# Changing an antibody Fv against the Clostridia HTH-type transcriptional regulator Xre

Target, Xre: MVDFGNTLKTLRLYNKMTQAQLAQKLGLTKSVISAYENGLRLPSYDILIHIAKIFKVTTDYLLNVETPNNIDLSGLSAAEKEALLKLIQAMKQKRLCNSEEHY

Starting Fv, numbered sequentially along each chain: VH: QVQLVQSGAEVKKPGASVKVSCKASGYNFNKSVFVWVRQAPGQGLEWMGDLSVKFNKVFYSENFKGRVTMTRDTSTSTVYMELSSLRSEDTAVYYCARTNLETEAIDHWGQGTLVTVSS VL: DIQMTQSPSSLSASVGDRVTITCQASQDIDKYLSWYQQKPGKAPKLLIYYASSLADGVPSRFSGSGSGQDYTLTISSLQPEDFATYYCLQNYNSQSTFGQGTKLEIK

Here is the predicted structure of the unmutated complex.
Amino acid sequence: MVDFGNTLKTLRLYNKMTQAQLAQKLGLTKSVISAYENGLRLPSYDILIHIAKIFKVTTDYLLNVETPNNIDLSGLSAAEKEALLKLIQAMKQKRLCNSEEHY
Amino acid sequence: QVQLVQSGAEVKKPGASVKVSCKASGYNFNKSVFVWVRQAPGQGLEWMGDLSVKFNKVFYSENFKGRVTMTRDTSTSTVYMELSSLRSEDTAVYYCARTNLETEAIDHWGQGTLVTVSS
Amino acid sequence: DIQMTQSPSSLSASVGDRVTITCQASQDIDKYLSWYQQKPGKAPKLLIYYASSLADGVPSRFSGSGSGQDYTLTISSLQPEDFATYYCLQNYNSQSTFGQGTKLEIK
Repeated sequence: MVDFGNTLKTLRLYNKMTQAQLAQKLGLTKSVISAYENGLRLPSYDILIHIAKIFKVTTDYLLNVETPNNIDLSGLSAAEKEALLKLIQAMKQKRLCNSEEHY
Repeated sequence: QVQLVQSGAEVKKPGASVKVSCKASGYNFNKSVFVWVRQAPGQGLEWMGDLSVKFNKVFYSENFKGRVTMTRDTSTSTVYMELSSLRSEDTAVYYCARTNLETEAIDHWGQGTLVTVSS
Repeated sequence: DIQMTQSPSSLSASVGDRVTITCQASQDIDKYLSWYQQKPGKAPKLLIYYASSLADGVPSRFSGSGSGQDYTLTISSLQPEDFATYYCLQNYNSQSTFGQGTKLEIK
């Protein structure tokens, strides 16, 4: 969670944006962006998704998932794992048809 | 400790290209933002561009009108600046530098690479 | 494109003097301004970031101030090692711009 703030700041700087410019794109104040970056406040799911779209990254990247595309399946039954894998494959096929994600 | 080591001095003729390398060590290369800055003899500093390594995102100075290209090689922790269609006015020391992500300012500079363009 | 104008272009001062260098942006840059010191034959060195924050290892006689379009670097008591050229840099937008520089000579 604290790592979200560092990730947001890094993405903003990778895109050569100020806090004020990012706030404007999100419909927020500069002080709210500062609070996110310093770990004082967390964004709503809607804002998290909007940030992901602006920077063309996944929400997993924003939440600092250590290994991309890895999911901890411990505690799930074999049937639950199979259903999840089918869902993942369907979502991957949809994204390949509809997306130009660079990363 | 952060180090930026640049390639050696070069002499070029007008119309040629030059590619300056900058090898980085002592920090996480993949999370870095690099900056290229030049300085003609007796003149001030001129920003050339920024490169974000992770997403290979570049911002170029409009003053160079597409003559500059910045690239990176993550396997060797090296960034490159290539300047094409060289003119005598491009004679300068070329610096690579790093933006500090906490201060948002340039905090480490390479030693500089003299590029001389002479007819 | 944001123009950065430094004043003065050069000055001479004595050890112990208070020196002020200004940098004016052609538009509001919201304190996204840094100050650099460069000695002959050396790479620049960061002094001040975000208009007023002192960089690590920089003597406290250096200070920065300003907002909007107008920014100031102050050396409260000039030392012999402060002979250098000073530059401001704006990082407000995607086209970063240095000021033209101020050459400080010690009498």

All structures here, and all verdicts on whether binding rose, fell or held, were computed rather than measured.

## Around target Tyr14 and Thr18

The first trial put histidine in place of VH Ser52, which lay against target Tyr14 in CDR-H2. The way I see it, this was a large predicted loss for binding. No reliable bound structure emerged, probably because the ring was too bulky so close to the tyrosine. The starting design remained the parent, meaning the best design so far.

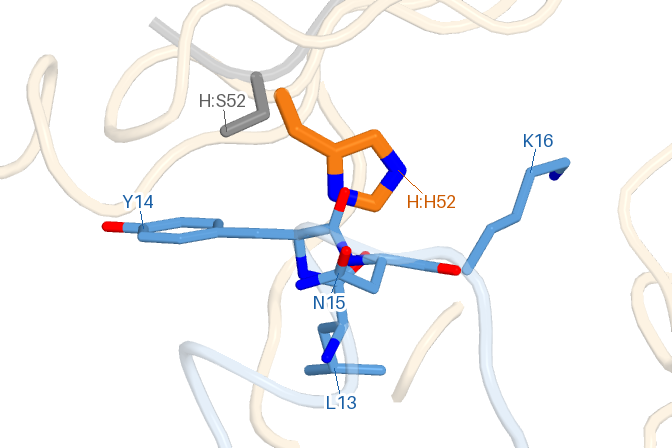
Histidine in place of VH Ser52, overlaid on the parent's pose near target Leu13 to Lys16, with the old side chain gray, the new one orange and target residues blue. Throughout, dashed lines are the polar contacts of just the one model drawn; some don't hold up in repeat predictions, and the text doesn't count them.

Next came leucine in place of VL Tyr92, a CDR-L3 residue that rested on target Thr18 and hydrogen-bonded through its backbone to target Gln21. The variant was predicted to be much less able to bind, and was dropped. It could not be placed with confidence. Leucine keeps the backbone groups, so I suspect the flat aromatic face was what mattered.

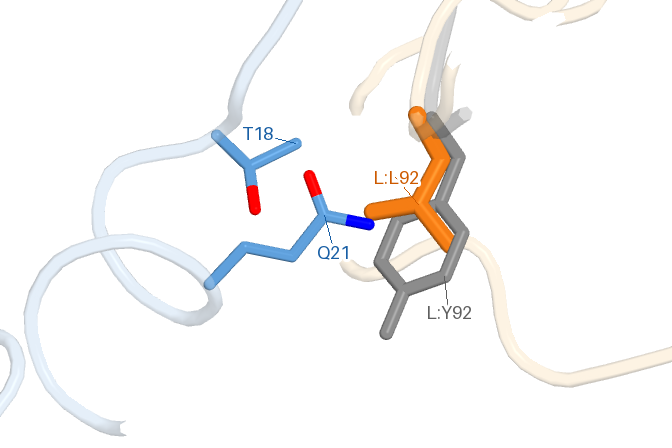
Leucine in place of VL Tyr92, overlaid on the parent's pose beside target Thr18 and Gln21.

Threonine then went in place of VH Lys31 in CDR-H1, which made a backbone hydrogen bond to target Tyr14. This binder was a far weaker predicted hit than the parent and was set aside. Its binding mode was uncertain, and the contacts don't explain why, since threonine could in principle make the same bond.

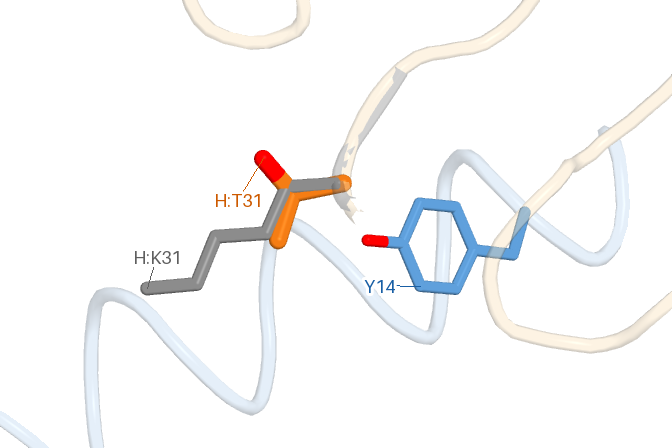
Threonine in place of VH Lys31, overlaid on the parent's pose beside target Tyr14.

The next trial combined isoleucine in place of VH Val33, which touched target Tyr14, with threonine in place of VL Ser94, which grazed target Lys16. I read the pair as a predicted gain, and both were carried forward. VH Ile33 reached target Leu13 as well as Tyr14, and VL Thr94 made a backbone hydrogen bond to target Lys16, although VH Trp47 lost contact with that lysine. Fuller hydrophobic packing and the new bond could each have helped, so neither change gets sole credit.

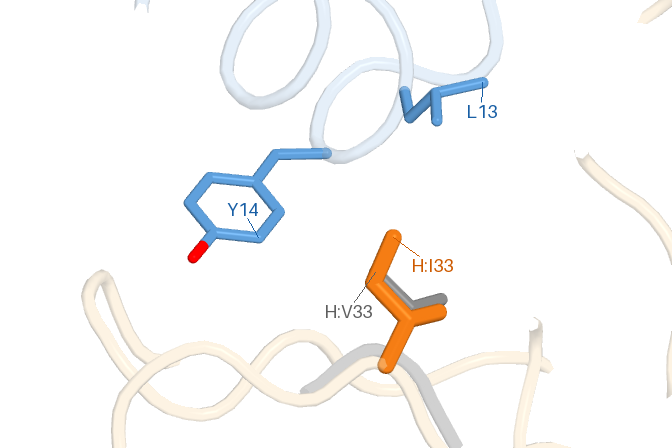
Isoleucine in place of VH Val33, with target Leu13 and Tyr14.

## Along target Asn15 to Gln19

Arginine in place of VH Phe59 was tried with alanine in place of VL Tyr32. The phenylalanine had covered target Asn15 and Lys16, while the CDR-L1 tyrosine sat on target Thr18 and hydrogen-bonded to the backbone of target Gln19. The variant was expected to be much less able to bind, and neither change was kept. No convincing complex formed in the model. Losing two aromatic surfaces or bringing a positive charge near target Lys16 could account for that.

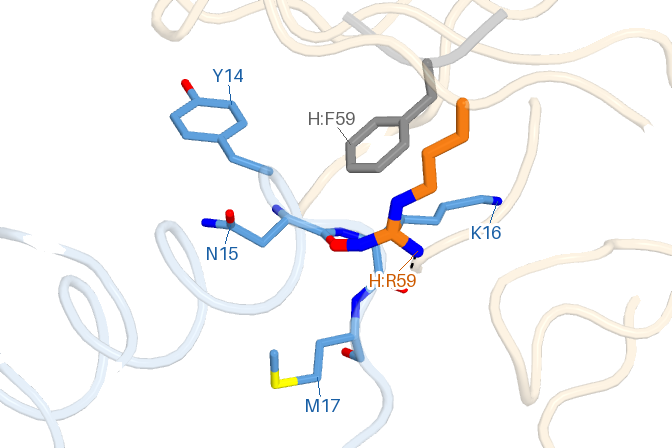
Arginine in place of VH Phe59, with target Tyr14, Asn15, Lys16 and Met17.

Serine in place of VL Tyr32 changed that same partner of target Thr18 and Gln19 on its own. The result was a weaker predicted hit, so the parent stayed. Serine only brushed target Thr18 and missed the bond to Gln19, and VL Thr94 lost its bond to target Lys16. A hydroxyl apparently needed the ring's reach and packing to be useful here.

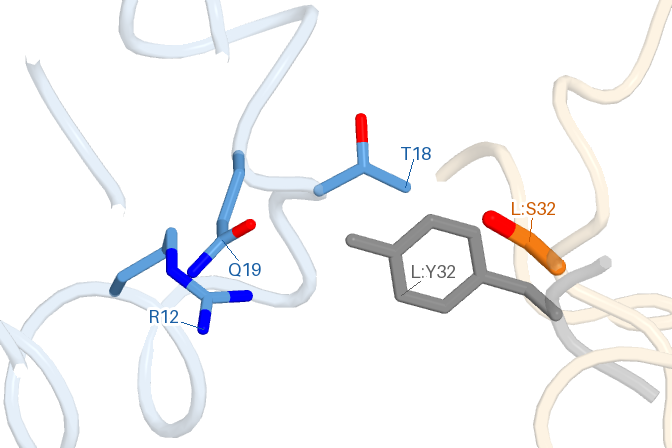
Serine in place of VL Tyr32, with target Arg12, Thr18 and Gln19.

## CDR-H3 and the rim of the Tyr14 patch

Aspartate went in place of VH Glu104, which lay against target Lys9 and Leu13 and formed salt bridges with target Lys9 and Arg12, despite the like charge of target Glu37 nearby. To my eye this was a large predicted loss, and it was dropped. There was no dependable pose. The charge was unchanged, so being one carbon shorter probably cost it the reach for those salt bridges.

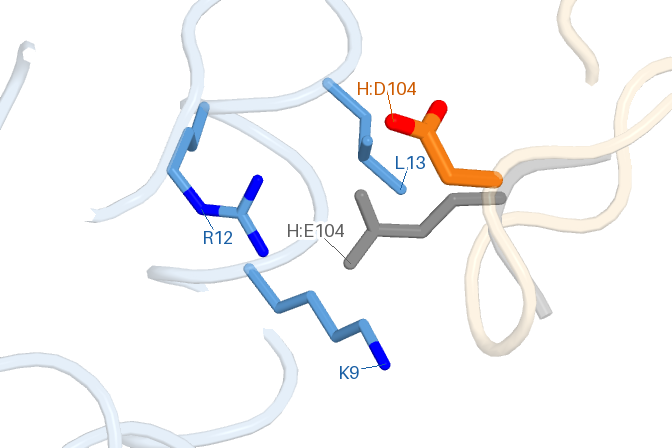
Aspartate in place of VH Glu104, overlaid on the parent's pose near target Lys9, Arg12 and Leu13.

One trial paired threonine in place of VH Asn30, which only skimmed target Tyr14, with lysine in place of VH Glu102, whose backbone bonded to target Lys9. The variant was predicted to be about as able to bind as the parent, which was retained. Both contacts persisted. The charge reversal was probably tolerated because the bond did not involve that residue's side chain.

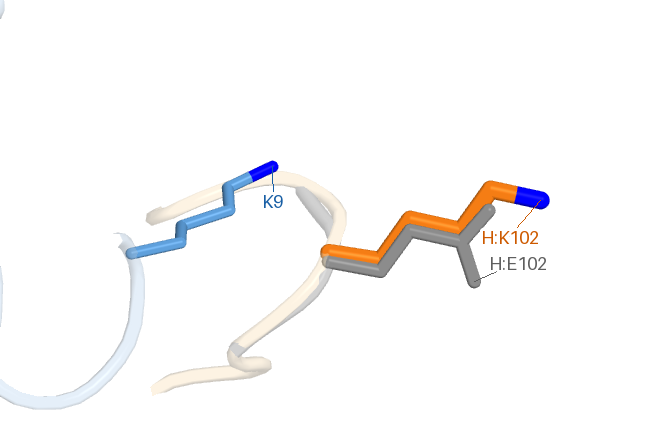
Lysine in place of VH Glu102, with target Lys9.

Phenylalanine in place of VH Ile33 came with tryptophan in place of VH Phe55. The isoleucine had touched target Leu13 and Tyr14, and the phenylalanine had nestled among target Leu11, Tyr14, Val57 and Tyr61. This binder was a far weaker predicted hit and was discarded. The model could not settle on a complex. Either larger side chain, or both, may have overfilled the space around target Tyr14.

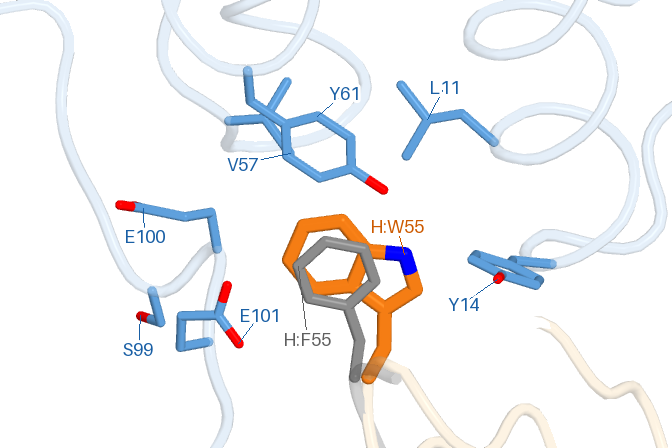
Tryptophan in place of VH Phe55, overlaid on the parent's pose near target Leu11, Tyr14, Val57 and Tyr61.

Arginine was then tried in place of VH Ser52, the small neighbour of target Tyr14. I'd call it a large predicted loss, and it was not kept. As with histidine, no trustworthy pose appeared. Crowding again seems likely, perhaps worsened by a positive charge near target Lys16.

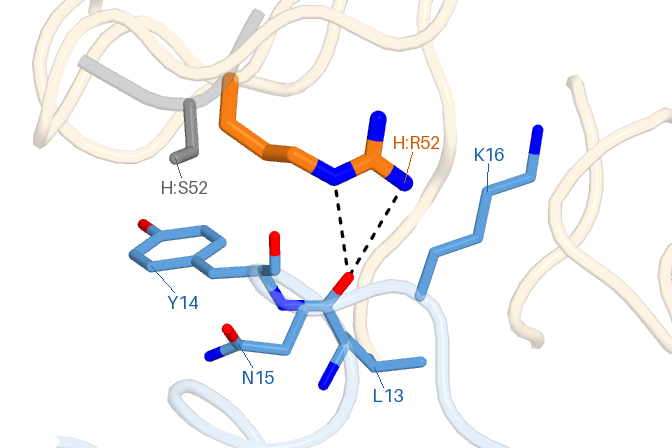
Arginine in place of VH Ser52, with target Leu13, Tyr14, Asn15 and Lys16.

## Beside target Leu13, Tyr14 and Lys16

Glutamine went in place of VL Asn93, which had only a glancing contact with target Lys16. The variant was expected to bind about as well as the parent and was not carried forward. Glutamine stayed just as marginal, while VH Lys57 stopped packing against target Asn15. A similar amide at the edge of the interface presumably had little to alter.

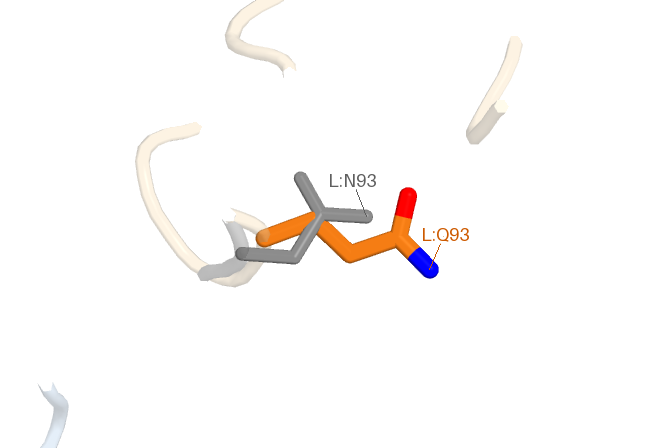
Glutamine in place of VL Asn93, with the parent overlaid on the new pose and no target residue close enough to draw.

Methionine in place of VH Ser32, which had no consistent target contact, accompanied phenylalanine in place of VH Ser52, next to target Tyr14. This was a far weaker predicted hit, and both changes were dropped. Its placement on the target was unresolved. Phenylalanine fits the pattern of crowding at VH position 52, though methionine may have contributed.

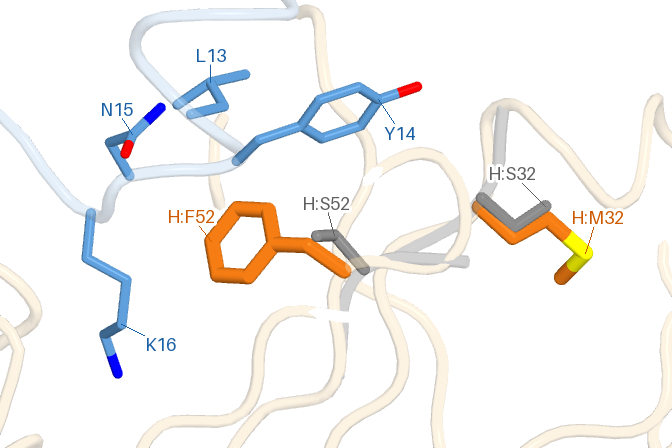
Phenylalanine in place of VH Ser52 and methionine in place of VH Ser32, overlaid on the parent's pose near target Leu13 to Lys16.

Alanine went in place of VH Leu101, which leaned on target Leu13 from CDR-H3. As I see it, that was a large predicted loss, leaving the parent unchanged. No credible bound arrangement was found. A methyl group was probably too short to maintain the hydrophobic contact between the two leucines.

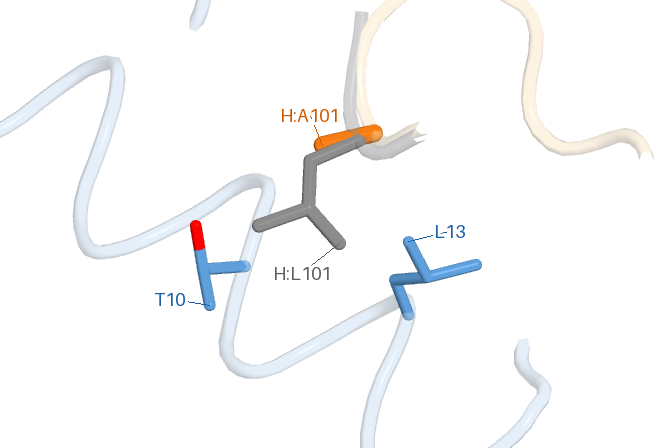
Alanine in place of VH Leu101, with target Thr10 and Leu13.

Another trial put alanine in place of VH Ser52, against target Tyr14. This variant was predicted to be better able to bind and became the parent. Alanine kept the contact with the tyrosine, though VH Lys57 no longer packed against target Asn15. Given the three larger residues tried here, I infer a tight spot where a methyl group sat more comfortably than a hydroxyl that is costly to bury.

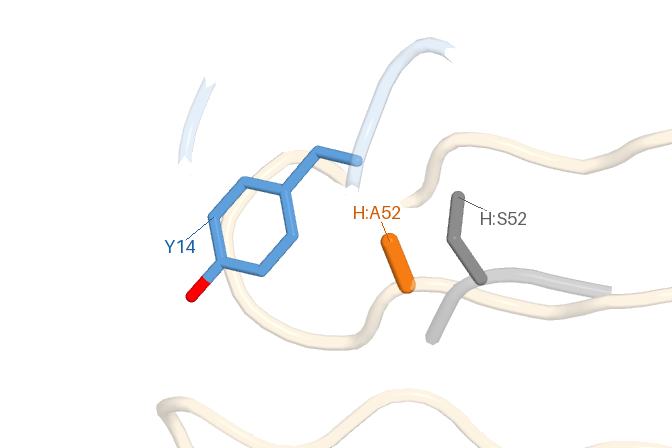
Alanine in place of VH Ser52, with target Tyr14.

## Near target Gln19 and Tyr61

Arginine in place of VL Tyr32, the partner of target Thr18 and Gln19, was combined with valine in place of VL Thr94, whose backbone bonded to target Lys16. The binder was a far weaker predicted hit and was set aside. Valine kept its bond, but arginine lost the tyrosine's contacts and sat near the like charge of target Arg12. Hydrogen bonds from VL Tyr50 to target Lys30 and from VL Tyr92 to target Gln21 also disappeared. I suspect the arginine, though the trial did not isolate it.

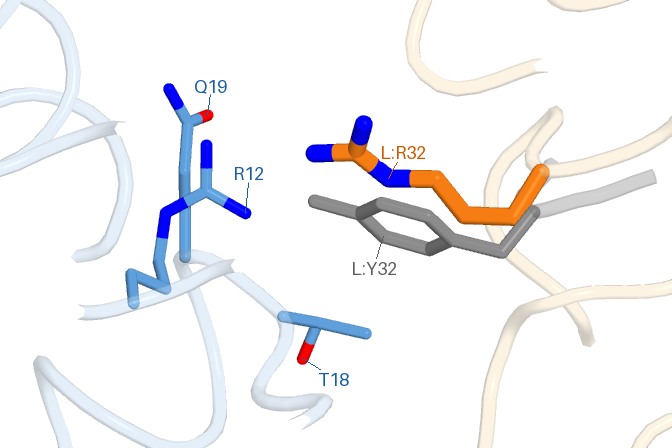
Arginine in place of VL Tyr32, with target Arg12, Thr18 and Gln19.

Glutamate went in place of VH Lys54, which rested against target Tyr14 in CDR-H2. I count this as a predicted gain, and it was kept. Glutamate packed against and hydrogen-bonded to both target Tyr14 and Tyr61. VH Lys31 traded its backbone bond to target Tyr14 for a bond to Tyr61, and VH Phe55 lost touch with target Leu11. The likely benefit was that a carboxylate can accept hydrogen bonds from two tyrosine hydroxyls, whereas lysine's amino group only donates.

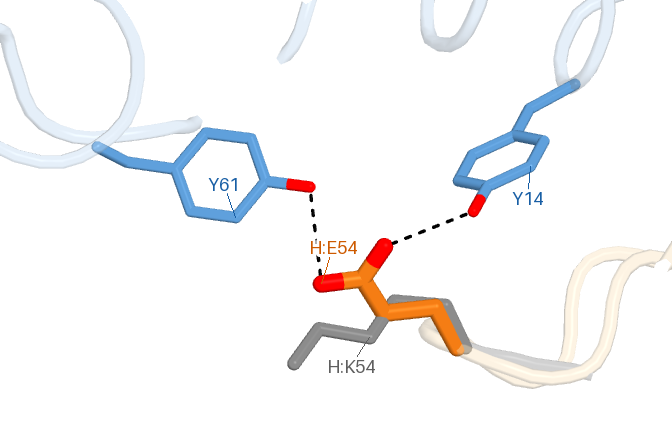
Glutamate in place of VH Lys54, with target Tyr14 and Tyr61.

## What this target wants

The best design carried VH Ile33, Ala52 and Glu54 and VL Thr94. It had a confidently modelled interface and was predicted to bind far better than the start.

Final Fv: VH: QVQLVQSGAEVKKPGASVKVSCKASGYNFNKSIFVWVRQAPGQGLEWMGDLAVEFNKVFYSENFKGRVTMTRDTSTSTVYMELSSLRSEDTAVYYCARTNLETEAIDHWGQGTLVTVSS VL: DIQMTQSPSSLSASVGDRVTITCQASQDIDKYLSWYQQKPGKAPKLLIYYASSLADGVPSRFSGSGSGQDYTLTISSLQPEDFATYYCLQNYNTQSTFGQGTKLEIK

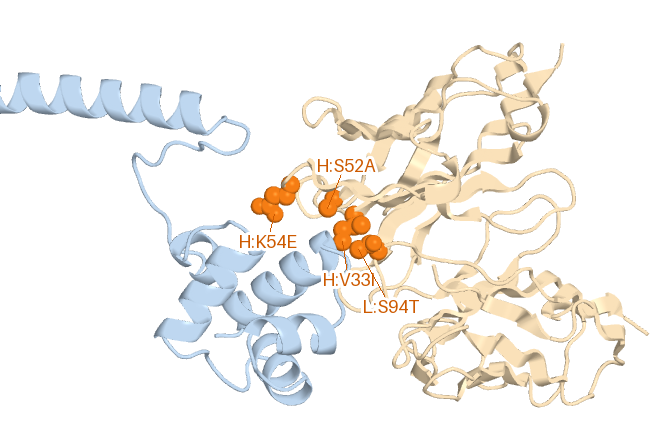
The final complex, with the target pale blue, the binder pale orange and side chains that differ from the start as orange spheres.

The predictions favored a close fit around target Leu13 and Tyr14, with a tiny nonpolar residue at VH 52 and medium aliphatic ones at VH 33 and 101. VH Phe55 covered target Val57 and Tyr61, and glutamate at VH 54 bridged the two target tyrosines. Lysine was preferred to threonine at VH 31.

The target's basic residues were met by acids: VH Glu104, at its full length, for Lys9 and Arg12, and the untested VH Asp50 and VL Asp30 for Lys16 and Lys30. Along target Asn15 to Gln21, the preferred designs kept aromatic rings at VH 59, VL 32 and VL 92. VH 30, VH 102 and VL 93 tolerated the changes tried.

On these predictions, I would avoid bulk at VH 52, shortening VH 101 or 104, and giving up either of those VL tyrosines. Enlarging VH 33 and 55 together also looked unfavorable, as did arginine at VH 59 or VL 32, though each arginine was tested only alongside another change.